# Mutations of a helical minibinder against a histidine kinase dimerisation domain

The binder covers a largely hydrophobic surface formed by two helices of the target, a bacterial signal transduction histidine kinase dimerisation/phosphoacceptor domain-containing protein. Aliphatic side chains, tyrosines and alanines line this surface, with charged residues around its edges. The binder is an 80-residue helical hairpin.

Target sequence: MDINIVRHCLHELNNYITGILGYSQLLAKKEMPEDIKTMVEKINLAANKAADAAKKILAEIHNNNERG

Starting binder sequence: MSEEEEEEIEELIAILKRTRSSLKGIVKIFKERVKKADEASEEDEDIIELLFSLISLLENIINVLEILAKLIKKSAKKKA

Modelled complex:
Amino acid sequence: MDINIVRHCLHELNNYITGILGYSQLLAKKEMPEDIKTMVEKINLAANKAADAAKKILAEIHNNNERG
Amino acid sequence: MSEEEEEEIEELIAILKRTRSSLKGIVKIFKERVKKADEASEEDEDIIELLFSLISLLENIINVLEILAKLIKKSAKKKA
């Protein structure tokens, strides 16, 4: 497993997720059609699920390193 | 490699693929709706810009998830 490339991808993923949460907070202050608001909320949920997947990958990488 | 570690790797791949597929579906619908709002001038330009920024970040996440799934699958295949 190319651990350096995987760690870089996880850092990029976390950066993108942080950006999504930030823009979503700015958009929450705006008046928008309800369907767009619902889609932004779904985006937040999907971003949190992606963050959970990243945490599982990091835990798997950490466990493999300790066994080495 | 233990069999338990191989099963966890396959589960990680499945989670990544499922998350990527879900995000692709959301992006498709969201992008079409935002483009329609932009063309109809339904919203201020600053709101449209924020919405397109969300789309761009989601597309980046989709790409990263695909790269991760391929890297993990390649590592598991090499050990099989």

All structures and binding effects are computational predictions, not experimental measurements. Each variant is built on and compared with the reference, the best design so far, which is initially the starting binder. Target residues are identified as such; all others belong to the binder.

## Leu12Ile, Arg33Tyr and Asn60Gly

This variant shows a large predicted loss in affinity. In the reference, Leu12 rests on target Lys56, Ile57 and Glu60, Arg33 forms a salt bridge with target Asp35, and Asn60 meets target Tyr16. Tyrosine cannot retain that ion pair, and glycine tends to destabilize helices. Either may contribute, but the variant cannot be placed reliably on the target.

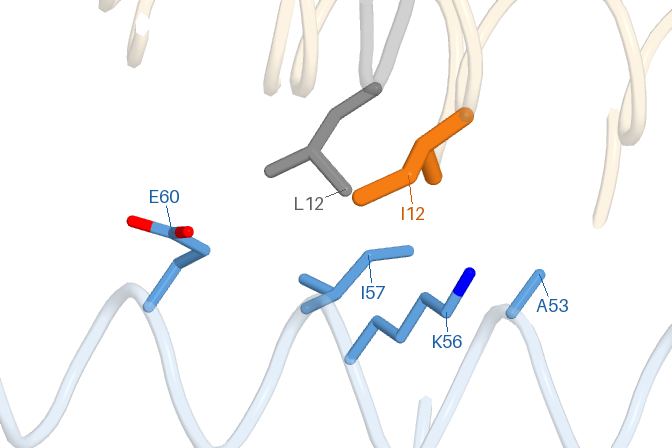
Leu12Ile, with the old side chain in gray, the new one in orange, and target Ala53, Lys56, Ile57 and Glu60 in blue. Dashes in these pictures mark polar contacts in a single prediction; the text goes by what most predictions agree on, which may be fewer bonds.

## Arg33Ile and Ile47Trp

Modeling suggests that this pair greatly loosens binding. Ile47 originally lies against target Lys30 and Met32, where tryptophan may be too bulky, and the charge at position 33 is again removed. With no dependable model of the complex, both explanations remain tentative.

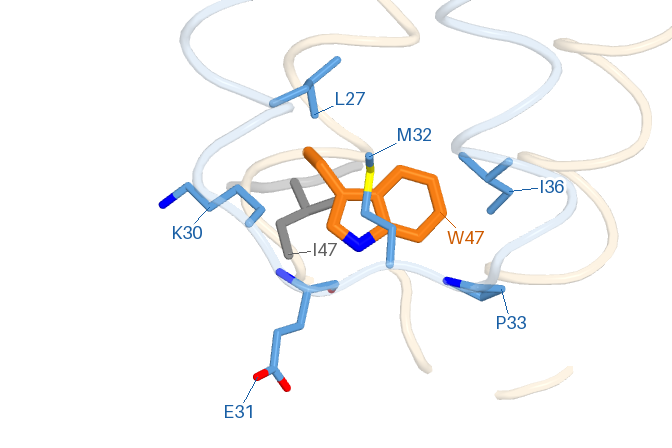
Ile47Trp, with the variant overlaid on the reference pose, near target Leu27, Lys30, Met32 and Ile36.

## Arg33Leu

The computed outcome of Arg33Leu is negative for binding. Besides pairing with target Asp35, arginine lies along target Ile36 and Met39. Leucine offers hydrophobic surface without that charge or reach, and its complex is poorly defined. This isolated mutation suggests that Arg33 helps hold the binder in position.

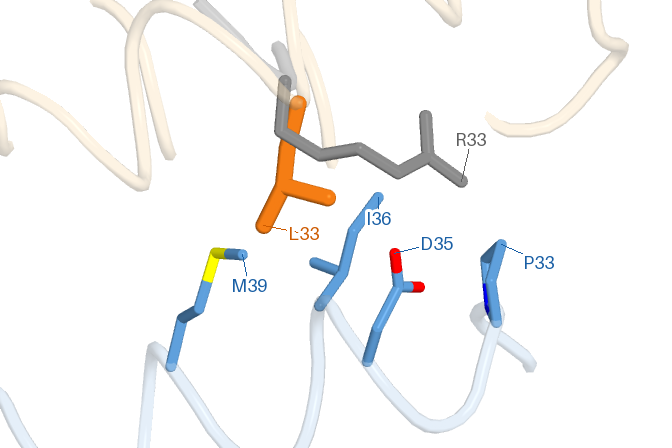
Arg33Leu, with the variant overlaid on the reference pose, beside target Asp35, Ile36 and Met39.

## Leu50Lys and Leu57Val

The predicted effect of these mutations is to reduce binding. Lys50 retains leucine's contacts with target Tyr23, Leu26 and Leu27, but may bring an unfavorable charge near target Lys30. The shorter Val57 still meets target Tyr16, Ile20 and Tyr23 but no longer reaches target Gly19. Their contributions cannot be separated.

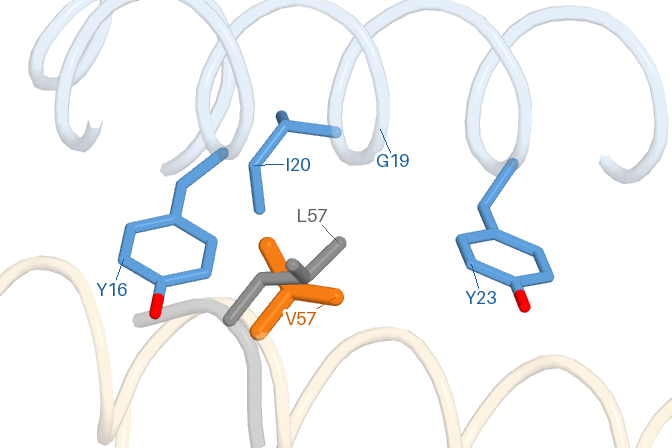
Leu57Val with target Tyr16, Gly19, Ile20 and Tyr23.

## Arg33Phe

Variant Arg33Phe shows a predicted loss in affinity. The binder adopts a different pose, with Phe33 against target Met1, Ile3 and Val6 instead of the arginine's site around target Asp35. This shift is consistent with the salt bridge helping to set the orientation.

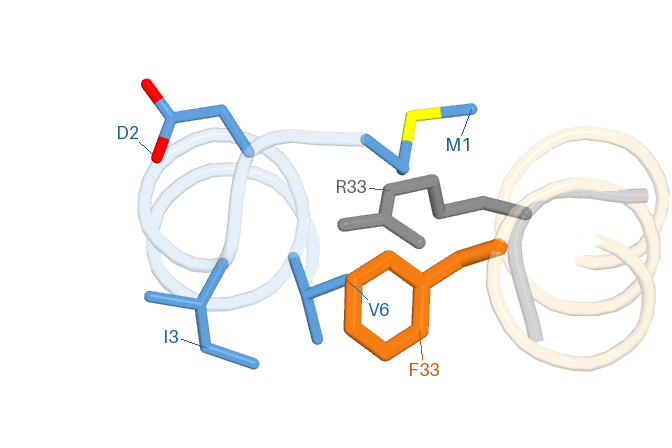
Arg33Phe, with the reference binder overlaid on the new pose, near target Met1, Asp2, Ile3 and Val6.

## Leu12Ala, Arg33Phe and Ser53Ala

Modeling suggests that this combination loosens binding. The alanines shorten side chains that meet target Ile57 (Leu12) and target Tyr23 (Ser53), and the resulting binding mode is uncertain. Because Arg33Phe is unfavorable alone, the result says little about either alanine.

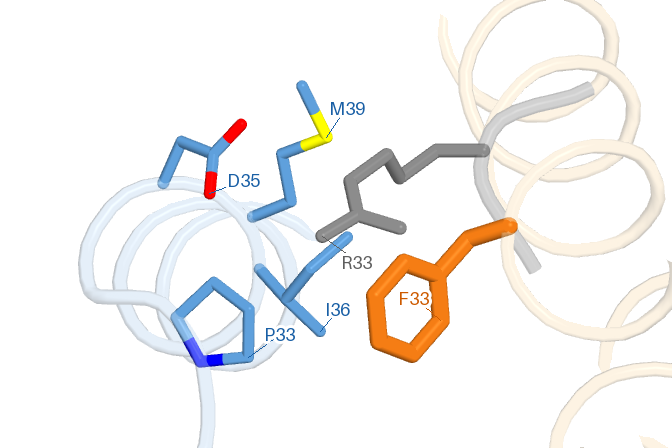
Arg33Phe with target Pro33, Asp35, Ile36 and Met39.

## Glu11Ala, Arg33Tyr and Ile61Val

Computed against the reference, the outcome is strongly negative for binding. Glu11 has no persistent target contact, whereas Ile61 sits among target Leu13, Tyr16 and Ile17. Trimming this central side chain may compound the loss of Arg33, although no reliable pose emerges to confirm it.

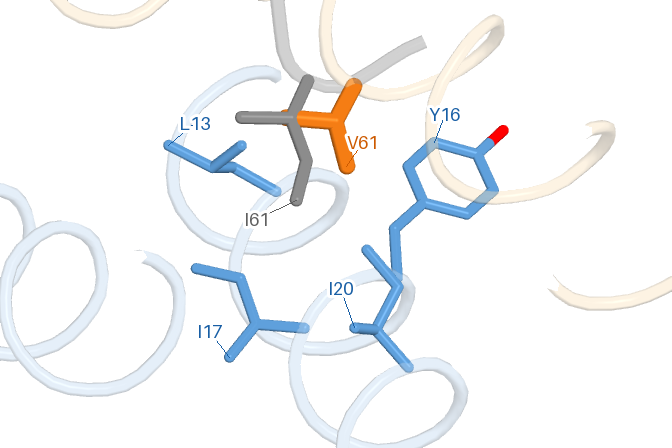
Ile61Val with target Leu13, Tyr16, Ile17 and Ile20.

## Phe30Leu

Phe30Leu is predicted to leave binding essentially as it was. Phenylalanine spans target Met39, Val40 and Ile43, while leucine keeps only the methionine contact. New contacts along the same binder helix may compensate: Ile15 with target Lys49, Leu16 with target Ala53, and Ile26 with target Lys42. The mutation is not retained.

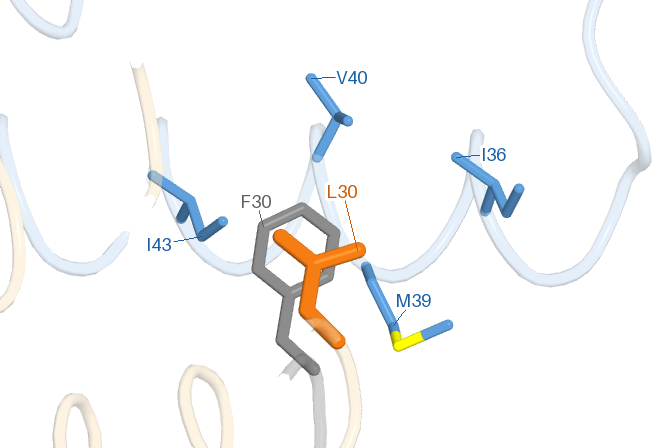
Phe30Leu with target Ile36, Met39, Val40 and Ile43.

## Val64Tyr and Leu68Trp

This variant shows a large computed loss in affinity. In the reference, Val64 fits against target Cys9, Leu13 and Tyr16, and Leu68 against target Val6 and Cys9. Large rings on successive turns may prevent the helices from approaching closely, though the variant's placement is unresolved.

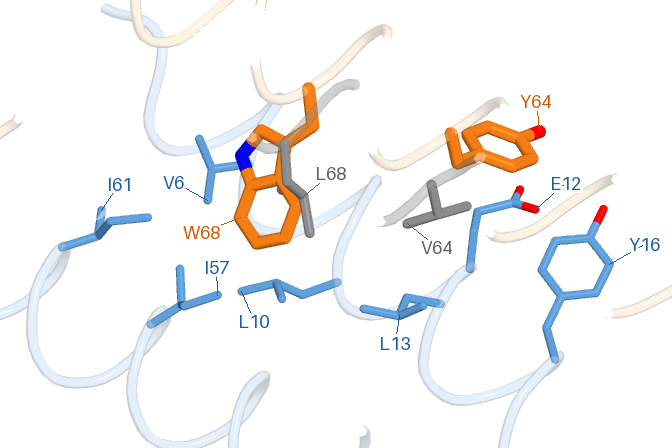
Val64Tyr and Leu68Trp with target Val6, Leu10, Glu12, Leu13 and Tyr16.

## Ile47Thr and Val64Gln

The modeled complex suggests that this pair greatly tightens binding. Gln64 keeps contact with target Cys9 and Tyr16 and adds a hydrogen bond to target Glu12, which valine's side chain cannot make. Nearby, Ile61 gains contact with target Ile20, Ile67 with target Cys9, and Leu68 with target Leu10.

Thr47 stays against target Met32 but leaves target Lys30, which also loses its salt bridge with binder Asp46. The contacts make Gln64 a plausible source of the gain, but neither mutation is tested alone. Both enter the reference.

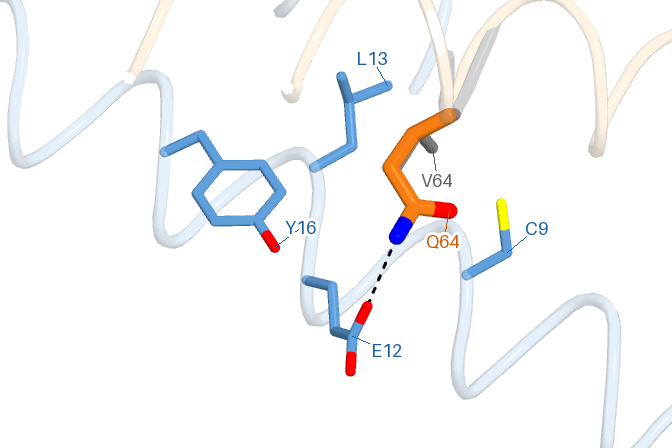
Val64Gln with target Cys9, Glu12, Leu13 and Tyr16.

## Arg33Met and Leu68Phe

The computed outcome of this pair is strongly negative for binding. Methionine is long and flexible but cannot form an ion pair with target Asp35, and phenylalanine may crowd the site of Leu68 on target Cys9 and Leu10. The complex is too uncertain to show what replaces the original contacts.

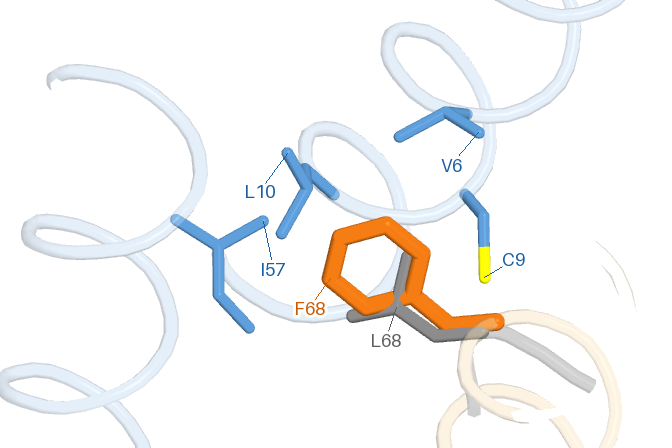
Leu68Phe, with the variant overlaid on the reference pose, near target Val6, Cys9, Leu10 and Ile57.

## Leu23Phe

The predicted effect of Leu23Phe is to boost binding. Leucine reaches only target Ala46, whereas phenylalanine covers target Ala46, Ala47 and Ala50. These small side chains probably leave a shallow hydrophobic hollow that suits a ring. Farther away, Gln64 gains contact with target Leu13 and a hydrogen bond to the backbone of target Cys9. Phe23 is carried forward.

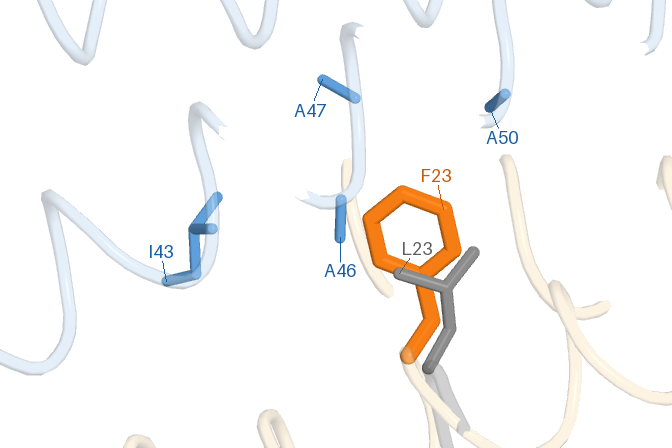
Leu23Phe with target Ile43, Ala46, Ala47 and Ala50.

## Leu50Ala

Variant Leu50Ala shows no appreciable change in predicted affinity. Alanine still touches target Tyr23 and Leu27 but gives up target Leu26 and Lys30, suggesting that hydrophobic bulk contributes little here. The reference keeps Leu50.

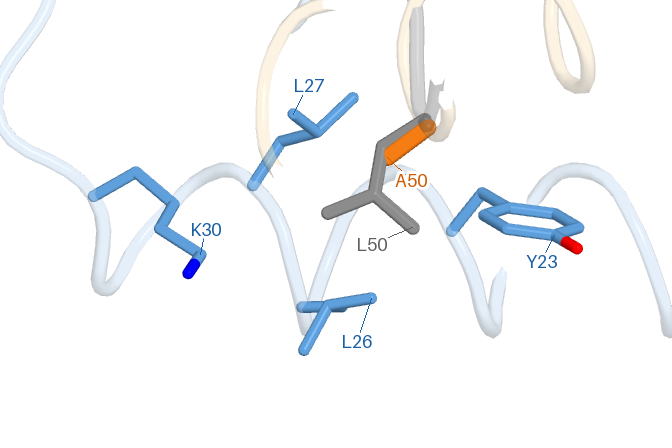
Leu50Ala with target Tyr23, Leu26, Leu27 and Lys30.

## Lys79Ile

The modeled complex suggests that Lys79Ile leaves binding about the same. It removes a positive charge close to target Arg67, and isoleucine makes no lasting target contact. Any repulsion at this end of the binder is probably weak, and the mutation is not kept.

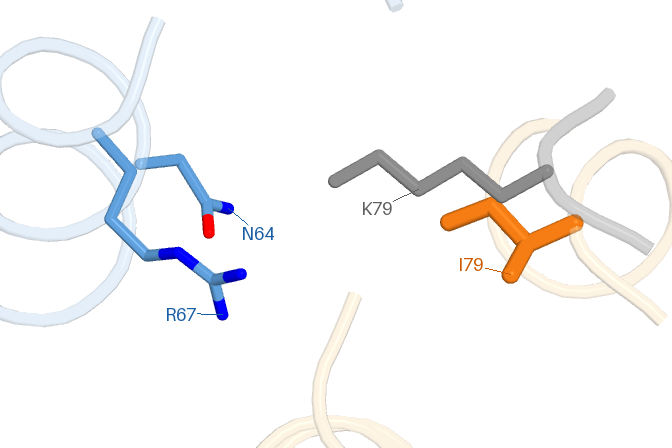
Lys79Ile with target Asn64 and Arg67.

## Phe23Ala and Leu51Phe

Computed against the reference, this pair is strongly negative for binding. Ala23 loses the ring's contacts with the target's alanine patch. Phe51 retains target Leu27 and Ile36 and adds target Met32, which Thr47 no longer touches. Uncovering the patch is a likely cost, given the Leu23Phe result, but Phe51 may also contribute.

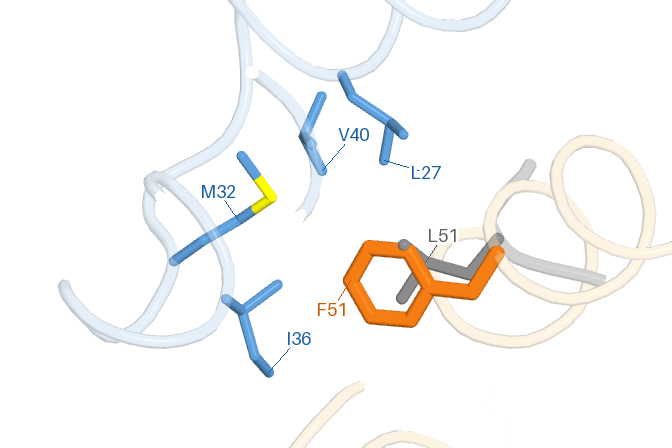
Leu51Phe with target Leu27, Met32, Ile36 and Val40.

## Leu51Pro and Leu58Ala

These mutations are predicted to reduce binding sharply. Pro51 keeps target Leu27 but loses target Ile36, and proline may also distort the helix. Leu58 bridges the target helices at target Ile20 and Ile43, whereas alanine only grazes the former. Both backbone strain and a packing gap are plausible causes.

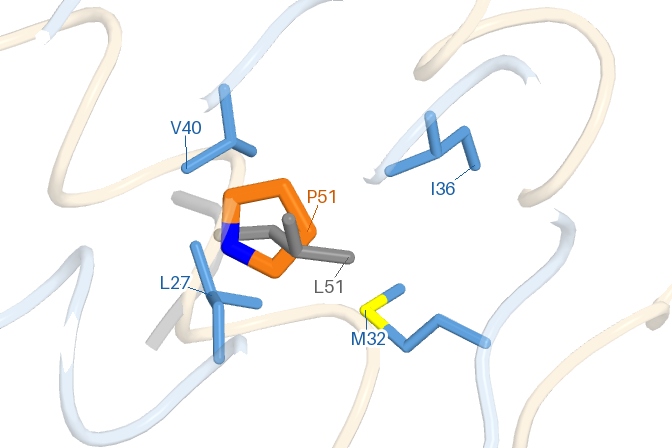
Leu51Pro with target Leu27, Met32, Ile36 and Val40.

## Ile29Leu and Leu54Ser

This variant shows a predicted loss in affinity. Ile29 rests on target Met39, which leucine only brushes. Leu54 sits among target Ile20, Tyr23 and Ile43, while serine makes only marginal contact with target Ile20, Tyr23 and Leu27. A small polar group probably suits this hydrophobic center poorly, though its effect is not isolated.

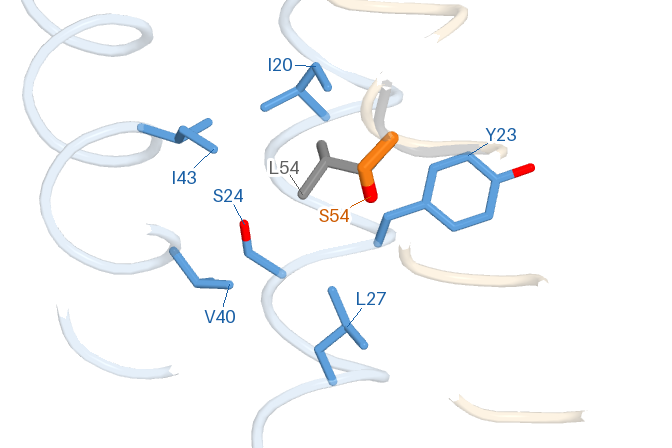
Leu54Ser with target Ile20, Tyr23, Leu27, Val40 and Ile43.

## Leu12Met, Thr19His and Leu50Glu

The modeled complex suggests that this combination tightens binding. Glu50 preserves contact with target Tyr23, Leu26 and Leu27 and forms a salt bridge with target Lys30, which also gains a hydrogen bond to binder Thr47. His19 meets target Lys49 and Ala53 in place of target Ala50, while Met12 keeps target Ile57 and Glu60 but loses target Lys56.

A preference for negative charge at position 50 would fit the neutral alanine result and the unfavorable lysine-containing variant, but the gain cannot be assigned to one mutation. All three are retained.

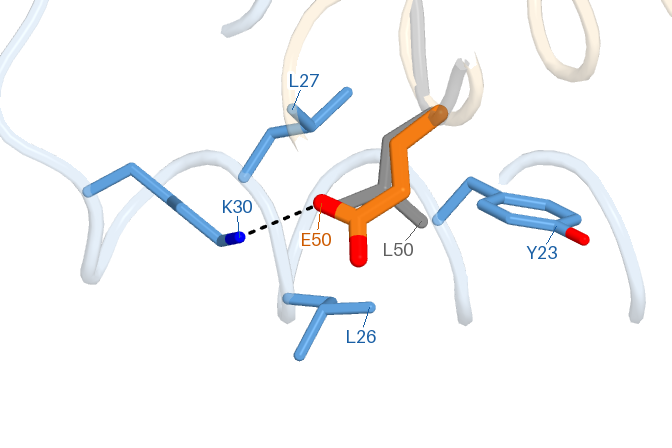
Leu50Glu with target Tyr23, Leu26, Leu27 and Lys30.

## Final design and predicted preferences of the target

The best design combines Leu12Met, Thr19His, Leu23Phe, Ile47Thr, Leu50Glu and Val64Gln. Its interface is modeled with confidence, and its predicted binding is far better than that of the starting binder.

Final binder sequence: MSEEEEEEIEEMIAILKRHRSSFKGIVKIFKERVKKADEASEEDEDTIEELFSLISLLENIINQLEILAKLIKKSAKKKA

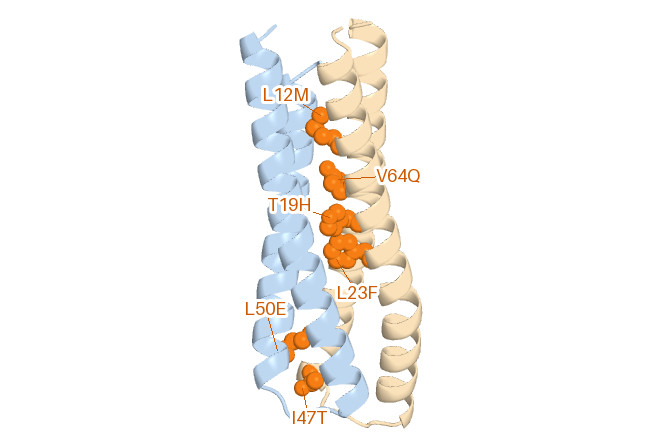
The final complex, with the target in pale blue, the binder in pale orange, and side chains that differ from the start as orange spheres.

The predictions favor an aliphatic core of Leu51, Leu54, Leu57, Leu58, Ile61 and Leu68 along the target helices, although the evidence for each comes from combined mutations. Single mutations support two specific features: Arg33 opposite target Asp35, and a phenylalanine ring at position 23 over target Ala46, Ala47 and Ala50.

Around this core, the favored combinations supply side chains that both pack and make polar contacts: Gln64 toward target Glu12, and Glu50 and Thr47 toward target Lys30. Leucine at position 30, alanine at 50 and isoleucine at 79 appear tolerated without benefit.

The predictions argue against hydrophobic or aromatic replacements for Arg33. Less directly, they also disfavor large rings at positions 64 and 68, smaller or polar residues in the core, and glycine or proline within the second binder helix.